Student: How does a small helical binder grip a site that mixes exposed hydrophobic side chains with charged and polar ones?

Tutor: It has to cover the greasy patches while leaving polar groups a partner or access to water. Our target is a molybdopterin-dependent oxidoreductase from a Chloroflexota bacterium. All structures and outcomes here are model predictions, plausible but untested by experiment.

Student: The target sequence is: MQIRGGLPEHPVPDRVRQTALGSIRIHGLVERELTVDAGELAVAEHVTLEEPFTCEEGWTVPGLRWTGISLADVLARARPLATARFVHVWSGSYSISLPLAQAERVLLCDMLDGVPLPIQHGGPWRLVIPGGQCFSSVKWVDRLELTLEEGQSTGELIARQRLAPSADFST

The starting binder, our first incumbent, is: MSELEELMEEFERIAEDVESEEQLERARELKRKVADYAFPYQGNDEAIETFLTLHKIYQEVKREFRRR

Structure prediction before any mutation:
Amino acid sequence: MQIRGGLPEHPVPDRVRQTALGSIRIHGLVERELTVDAGELAVAEHVTLEEPFTCEEGWTVPGLRWTGISLADVLARARPLATARFVHVWSGSYSISLPLAQAERVLLCDMLDGVPLPIQHGGPWRLVIPGGQCFSSVKWVDRLELTLEEGQSTGELIARQRLAPSADFST
Amino acid sequence: MSELEELMEEFERIAEDVESEEQLERARELKRKVADYAFPYQGNDEAIETFLTLHKIYQEVKREFRRR
């Protein structure tokens, strides 16, 4: 499906096609490690956010309407421990770590422009960070990990290696 | 042999015995080429895993080279 200004579509990885879609594991610094599926989340409170979608490659898709569940509300099901400071959002080996304090503003989205989010655009669950770059918009989210320290955001690592010379990125 | 495998093999040959800045820069460039395979596919698992492996090795090799 073409979405407002040509939001890019990418190949769907085999792991996504081969597993039960919409299952999300929540673990780490929590009282309750659990797995939720799309059906359990479908009845949760959804909010709509209209945000431009900005890519680190220098383009922006204006006016997208993202509908989903606050990441904080999803995490609350596992009752994060008082020591948790970050959430590490995974799809396979691709990941973004963000401060837990930001989770109330971040959406785990299952709808785009009023229709179910297509698998080619990251459905059934795509992370949307207001003001974030597209590398932070993790597609096909399957795991949320609560941590004390910031995790290595492999998505950012890959994006930075591509965009900046080694002087700023290399170690 | 895929292009990704070829990039990885060249990287590994260089990483076994880095003796110059030129070799270190070549290793970094190979790592960047692998990152191009990992983006924009976000879900290209092979490229992502390969990049992460090369990145870890590169950091260690760079550290060892700089100590000399």

What does Q42F do, in the loop between the binder's second and third helices?

Tutor: Predicted affinity is lower. Gln42 hydrogen-bonds to the backbone of the target's Ser137 and Lys139. Phenylalanine still lies against Tyr94 and Lys139 and reaches His10, but cannot make those bonds, which probably accounts for the loss.

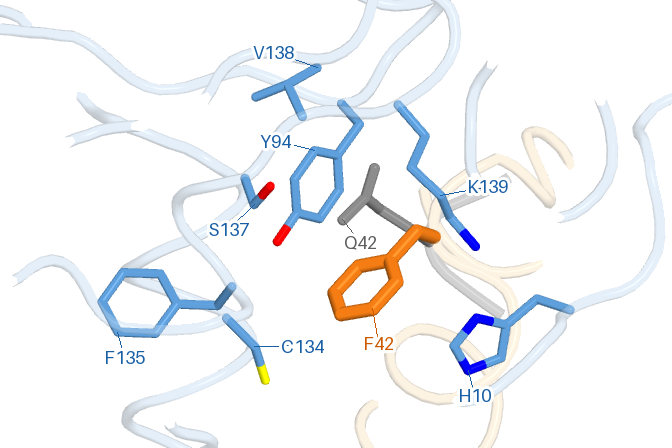
Q42F near the target's His10, Tyr94, Ser137 and Lys139, with the old side chain gray, the new one orange and target residues blue. Dashes in these pictures mark polar contacts in a single prediction; only those that persist from model to model count as bonds in the text.

Student: What about P40E, at the end of helix 2?

Tutor: This candidate ranks better and becomes the incumbent. Pro40 rests on the target's His10, whereas glutamate only grazes His10 and Pro11. The binder's Gln42 trades its bonds to the target backbone for one to the Lys139 side chain, and its Arg32 shifts from Gln161 to Arg162. Glutamate may simply suit the helix better.

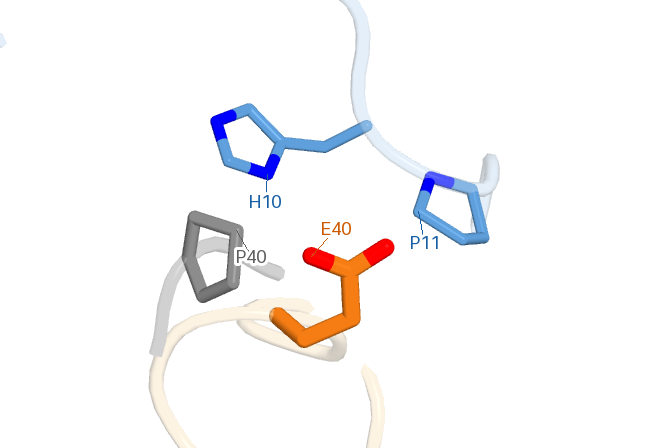
P40E beside the target's His10 and Pro11.

Student: And R32E, earlier in that helix?

Tutor: Predicted binding is reduced. Arg32 lies along the target's Arg162, while glutamate hardly reaches it or Gln161. Opposite charges look attractive, but no salt bridge forms, and arginine's length may matter more.

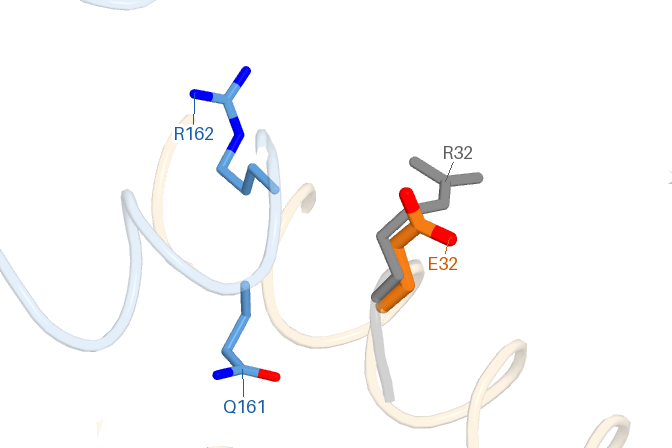
R32E with the target's Gln161 and Arg162.

Student: How does A35F fare, also in helix 2?

Tutor: It ranks far worse. Ala35 nestles against the target's Gln161 and Arg162, and with phenylalanine no reliable binding arrangement emerges. The helices probably approach too closely here to admit a ring.

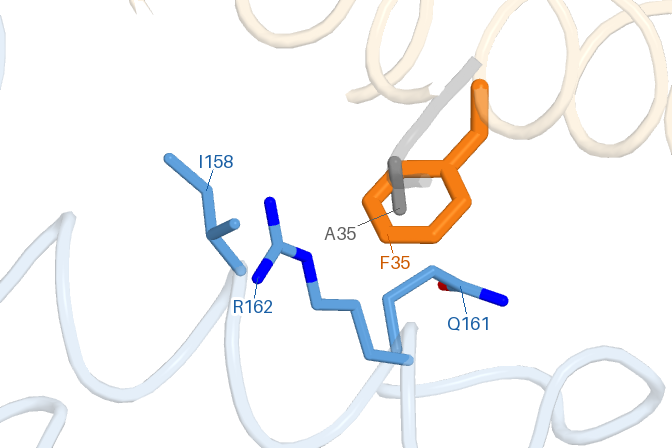
A35F near the target's Ile158, Gln161 and Arg162.

Student: What happens with E40D?

Tutor: It is predicted to diminish binding. Both acids merely brush the target's His10 and Pro11, though the binder's His55 loses touch with Gln161. Local contacts explain little, but aspartate, like proline, is a poorer helix former than glutamate.

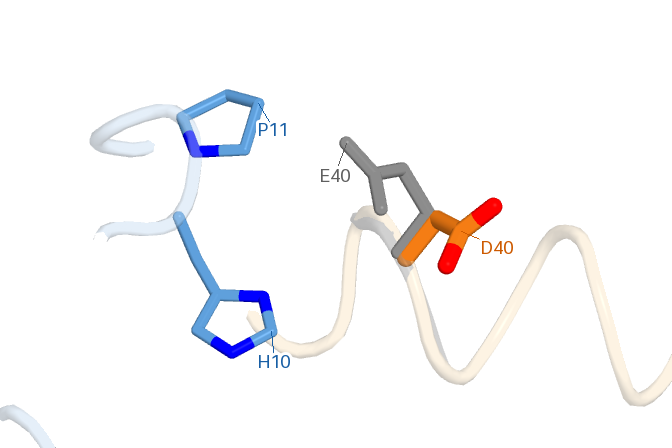
E40D beside the target's His10 and Pro11.

Student: And the neighboring change F39I?

Tutor: Predicted affinity is much lower. Phe39 sits against the target's Ile158 and Arg162. Isoleucine keeps both and adds Tyr94, but the binder's Ala35 parts from Gln161. A flat ring may fit against arginine better than a branched chain does.

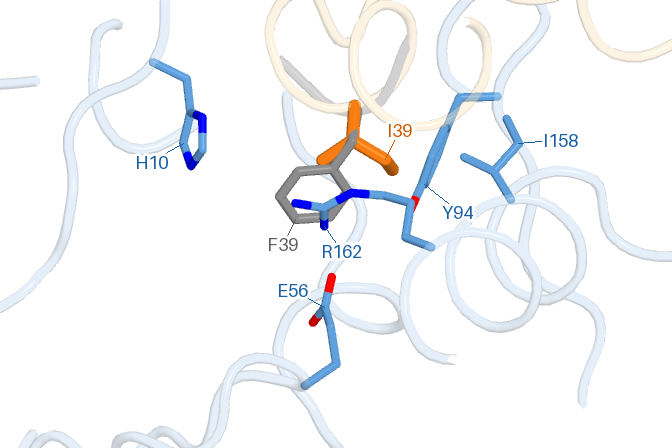
F39I among the target's His10, Glu56, Tyr94, Ile158 and Arg162.

Student: What does R28N do, further back along helix 2?

Tutor: The candidate ranks worse. Arg28 reaches the target's Ser166, in a loop beyond the helix carrying Arg162. Asparagine makes no lasting contact, presumably because it is too short.

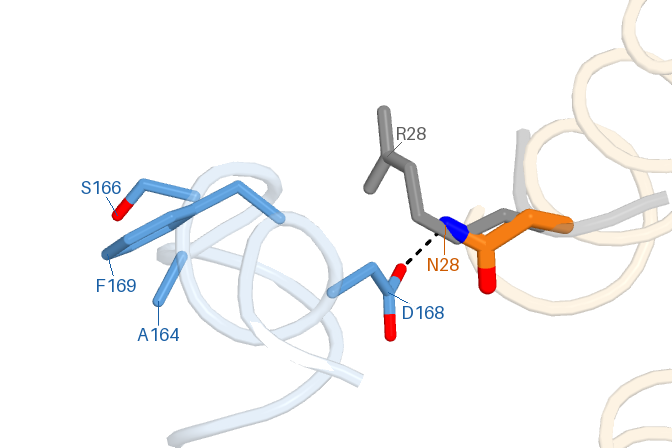
R28N near the target's Ala164, Ser166, Asp168 and Phe169.

Student: What about F39L?

Tutor: Predicted binding is reduced. Leucine retains the target's Ile158 and Arg162 and adds Tyr94 and Ala159, while the binder's Arg28, Ala35 and His55 each lose a contact. It costs less than isoleucine, perhaps because it suits a helix better, but neither replaces the ring.

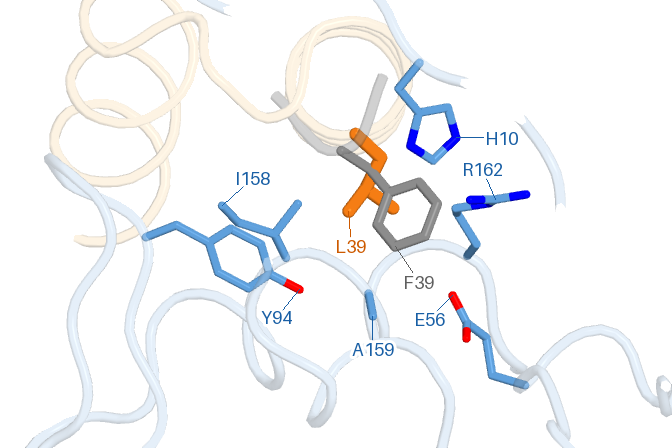
F39L among the target's Tyr94, Ile158, Ala159 and Arg162.

Student: And G43T, in the binder's loop?

Tutor: It is predicted to diminish binding sharply. Gly43 only skims the target's Pro13, Arg15 and Trp140. Threonine presses against them, but the binder's Phe39 leaves Ile158. The added bulk may displace the binder, or the loop may need glycine's backbone freedom.

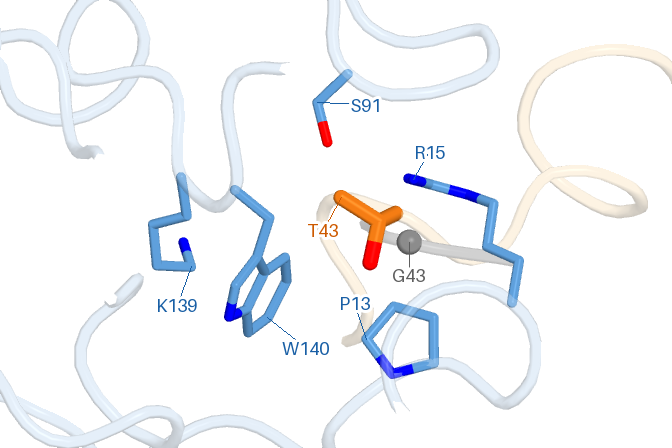
G43T facing the target's Pro13, Arg15 and Trp140.

Student: How does D45Y turn out, at the start of helix 3?

Tutor: Predicted affinity is lower. Asp45 forms a salt bridge with the target's Arg15 and a hydrogen bond to the Ser93 backbone. Tyrosine touches both residues but makes neither bond, and the binder's Glu49 also loses its bond to Ser93. This polar patch seems to prefer a carboxylate.

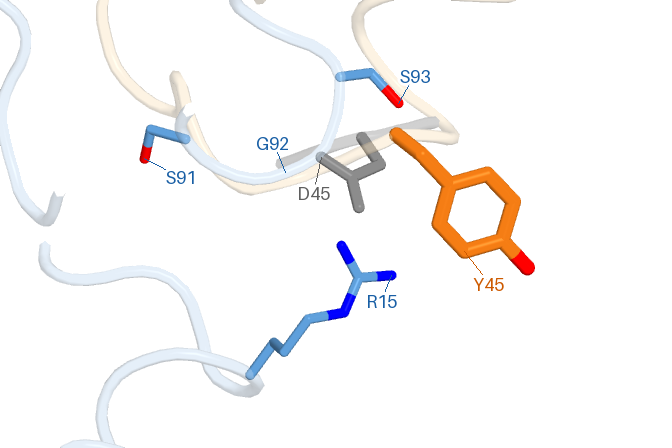
D45Y with the target's Arg15, Ser91, Gly92 and Ser93.

Student: What of A38P, in helix 2?

Tutor: That ranks far worse. Ala38 touches the target's Ile158, while proline has no stable partner. The binder shifts, and its Asp36 loses a salt bridge to Arg162. Proline lacks a backbone NH and probably distorts the helix.

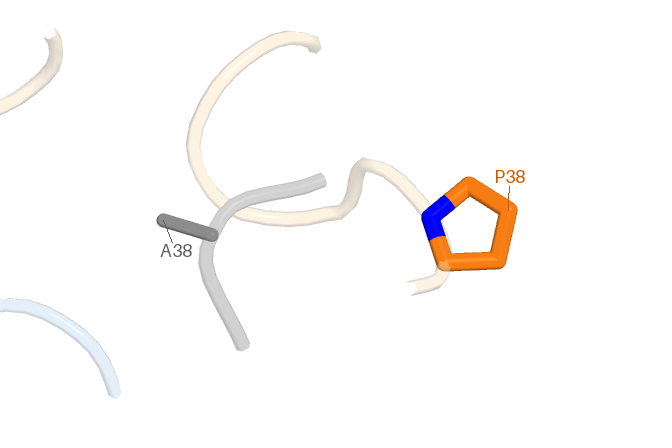
A38P, with the old binder laid onto the new pose.

Student: And D36P?

Tutor: Predicted binding is greatly reduced. Aspartate's salt bridge with the target's Arg162 disappears, and proline scarcely touches that residue. The binder's Arg32, Tyr41 and Gln42 lose contacts too. Lost charge and helix strain could both contribute.

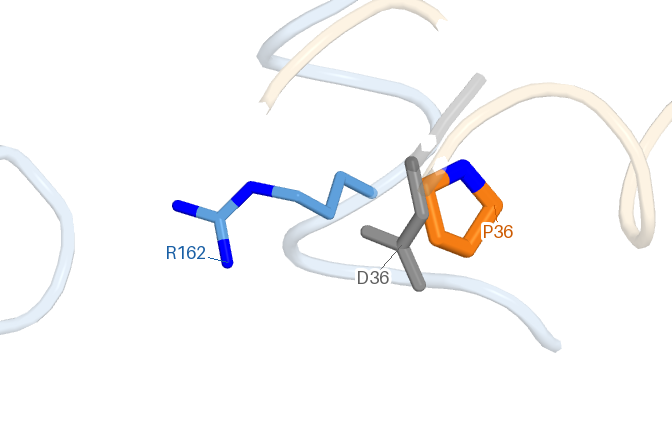
D36P beside the target's Arg162.

Student: What does K33Q do, in the same helix?

Tutor: Predicted affinity is higher, so this is the new incumbent. Neither lysine nor glutamine steadily touches the target, but the binder's neighboring Arg32 gains a hydrogen bond to the Arg162 backbone. The effect looks indirect, and removing a positive charge might ease the approach to that arginine.

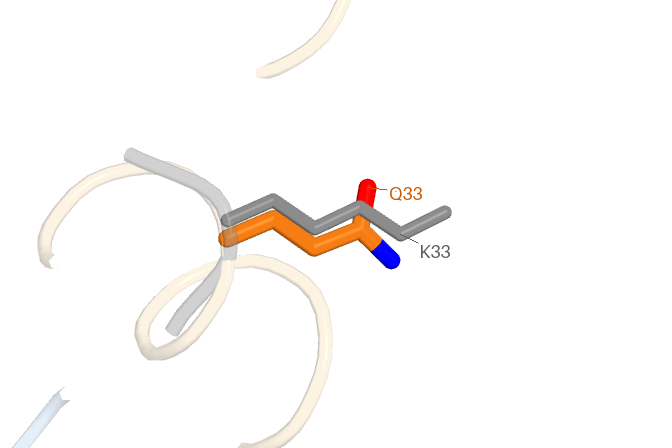
K33Q, with no target residue close enough to be drawn.

Student: And H55Y, in helix 3?

Tutor: It is predicted to boost binding and is carried forward. Both rings lie against the target's Leu157 and Gln161, and the larger tyrosine may cover the leucine more fully. The binder's Gln42 also settles against Lys139, although Arg32 loses its new backbone bond.

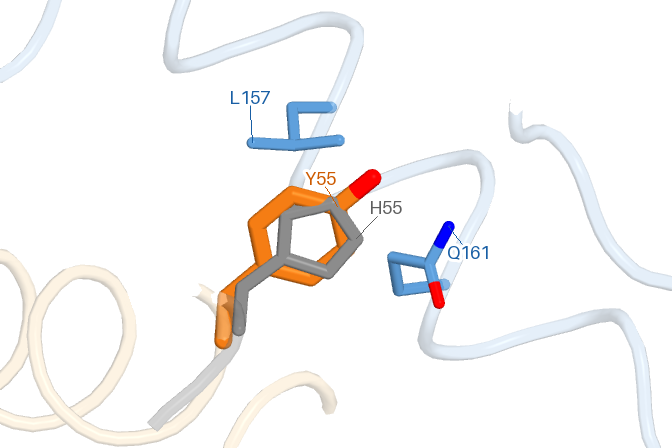
H55Y against the target's Leu157 and Gln161.

Student: How about I48Q, earlier in helix 3?

Tutor: The candidate ranks far worse. Ile48 contacts the target's Ser93 and Ile158. Glutamine keeps Ser93 and meets Tyr94 but gives up Ile158, and the binder's Asp45 loses its salt bridge to Arg15. A hydrophobic contact here probably steadies the polar ones nearby.

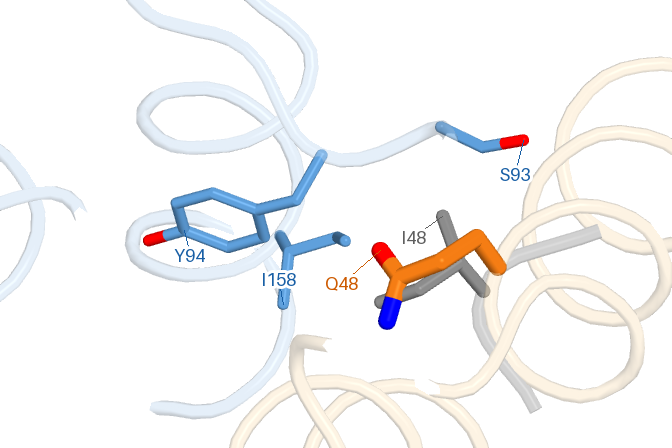
I48Q among the target's Ser93, Tyr94 and Ile158.

Student: And Y41H, in the loop?

Tutor: Predicted binding is essentially unchanged, so the incumbent stays. Either ring rests on the target's Pro11. The binder's Glu40 gains a salt bridge to Arg162 while Gln42 loses its packing against Lys139, and these may offset each other.

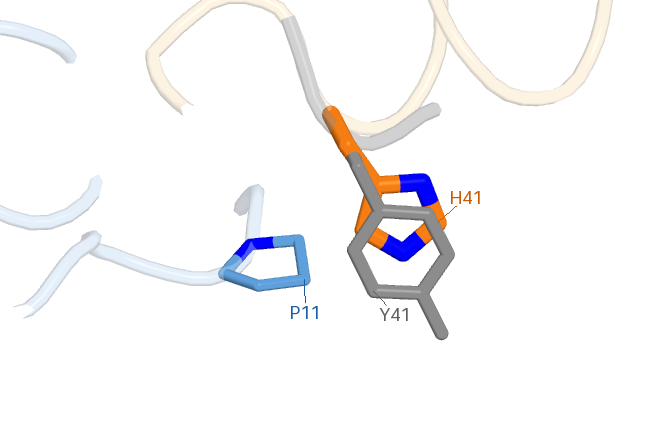
Y41H beside the target's Pro11.

Student: Which design is best overall?

Tutor: The one combining P40E, K33Q and H55Y. It ranks far better than the start, and its predicted interface is confident.

Its sequence is: MSELEELMEEFERIAEDVESEEQLERARELKRQVADYAFEYQGNDEAIETFLTLYKIYQEVKREFRRR

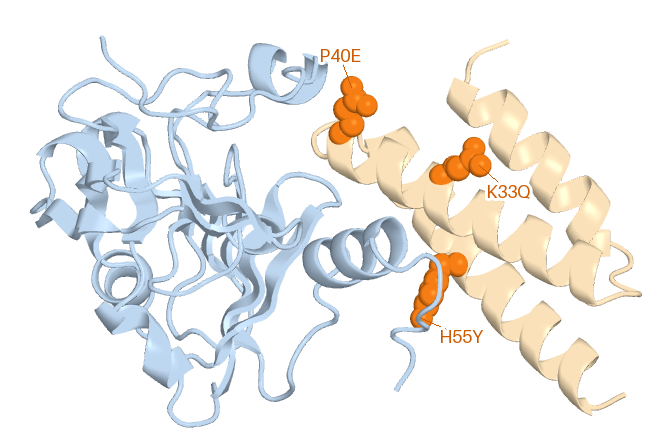
The final complex, with the target pale blue, the binder pale orange and side chains that differ from the start as orange spheres.

Student: So what does this target want from a binder?

Tutor: The predictions favor hydrophobic cover for the target's Leu157 and Ile158, supplied by the binder's Phe39, Ile48, Phe51 and Tyr55. Position 39 does best with its aromatic ring, and 55 prefers tyrosine to histidine. Phe51 is never varied, so its role is inferred from contacts alone.

Around that patch, they favor matched polar partners: the binder's Asp36 for the target's Arg162, Asp45 for Arg15, and Gln42 for Lys139. Long arginines suit binder positions 28 and 32, glutamate suits 40 and glutamine 33, while 41 accepts either ring tried.

They also favor keeping the binder's Ala35, Ala38 and Gly43 small. Avoid bulk at 35 and 43, proline within helix 2, a polar residue at 48, and aromatic rings in place of the hydrogen-bonding side chains at 42 and 45.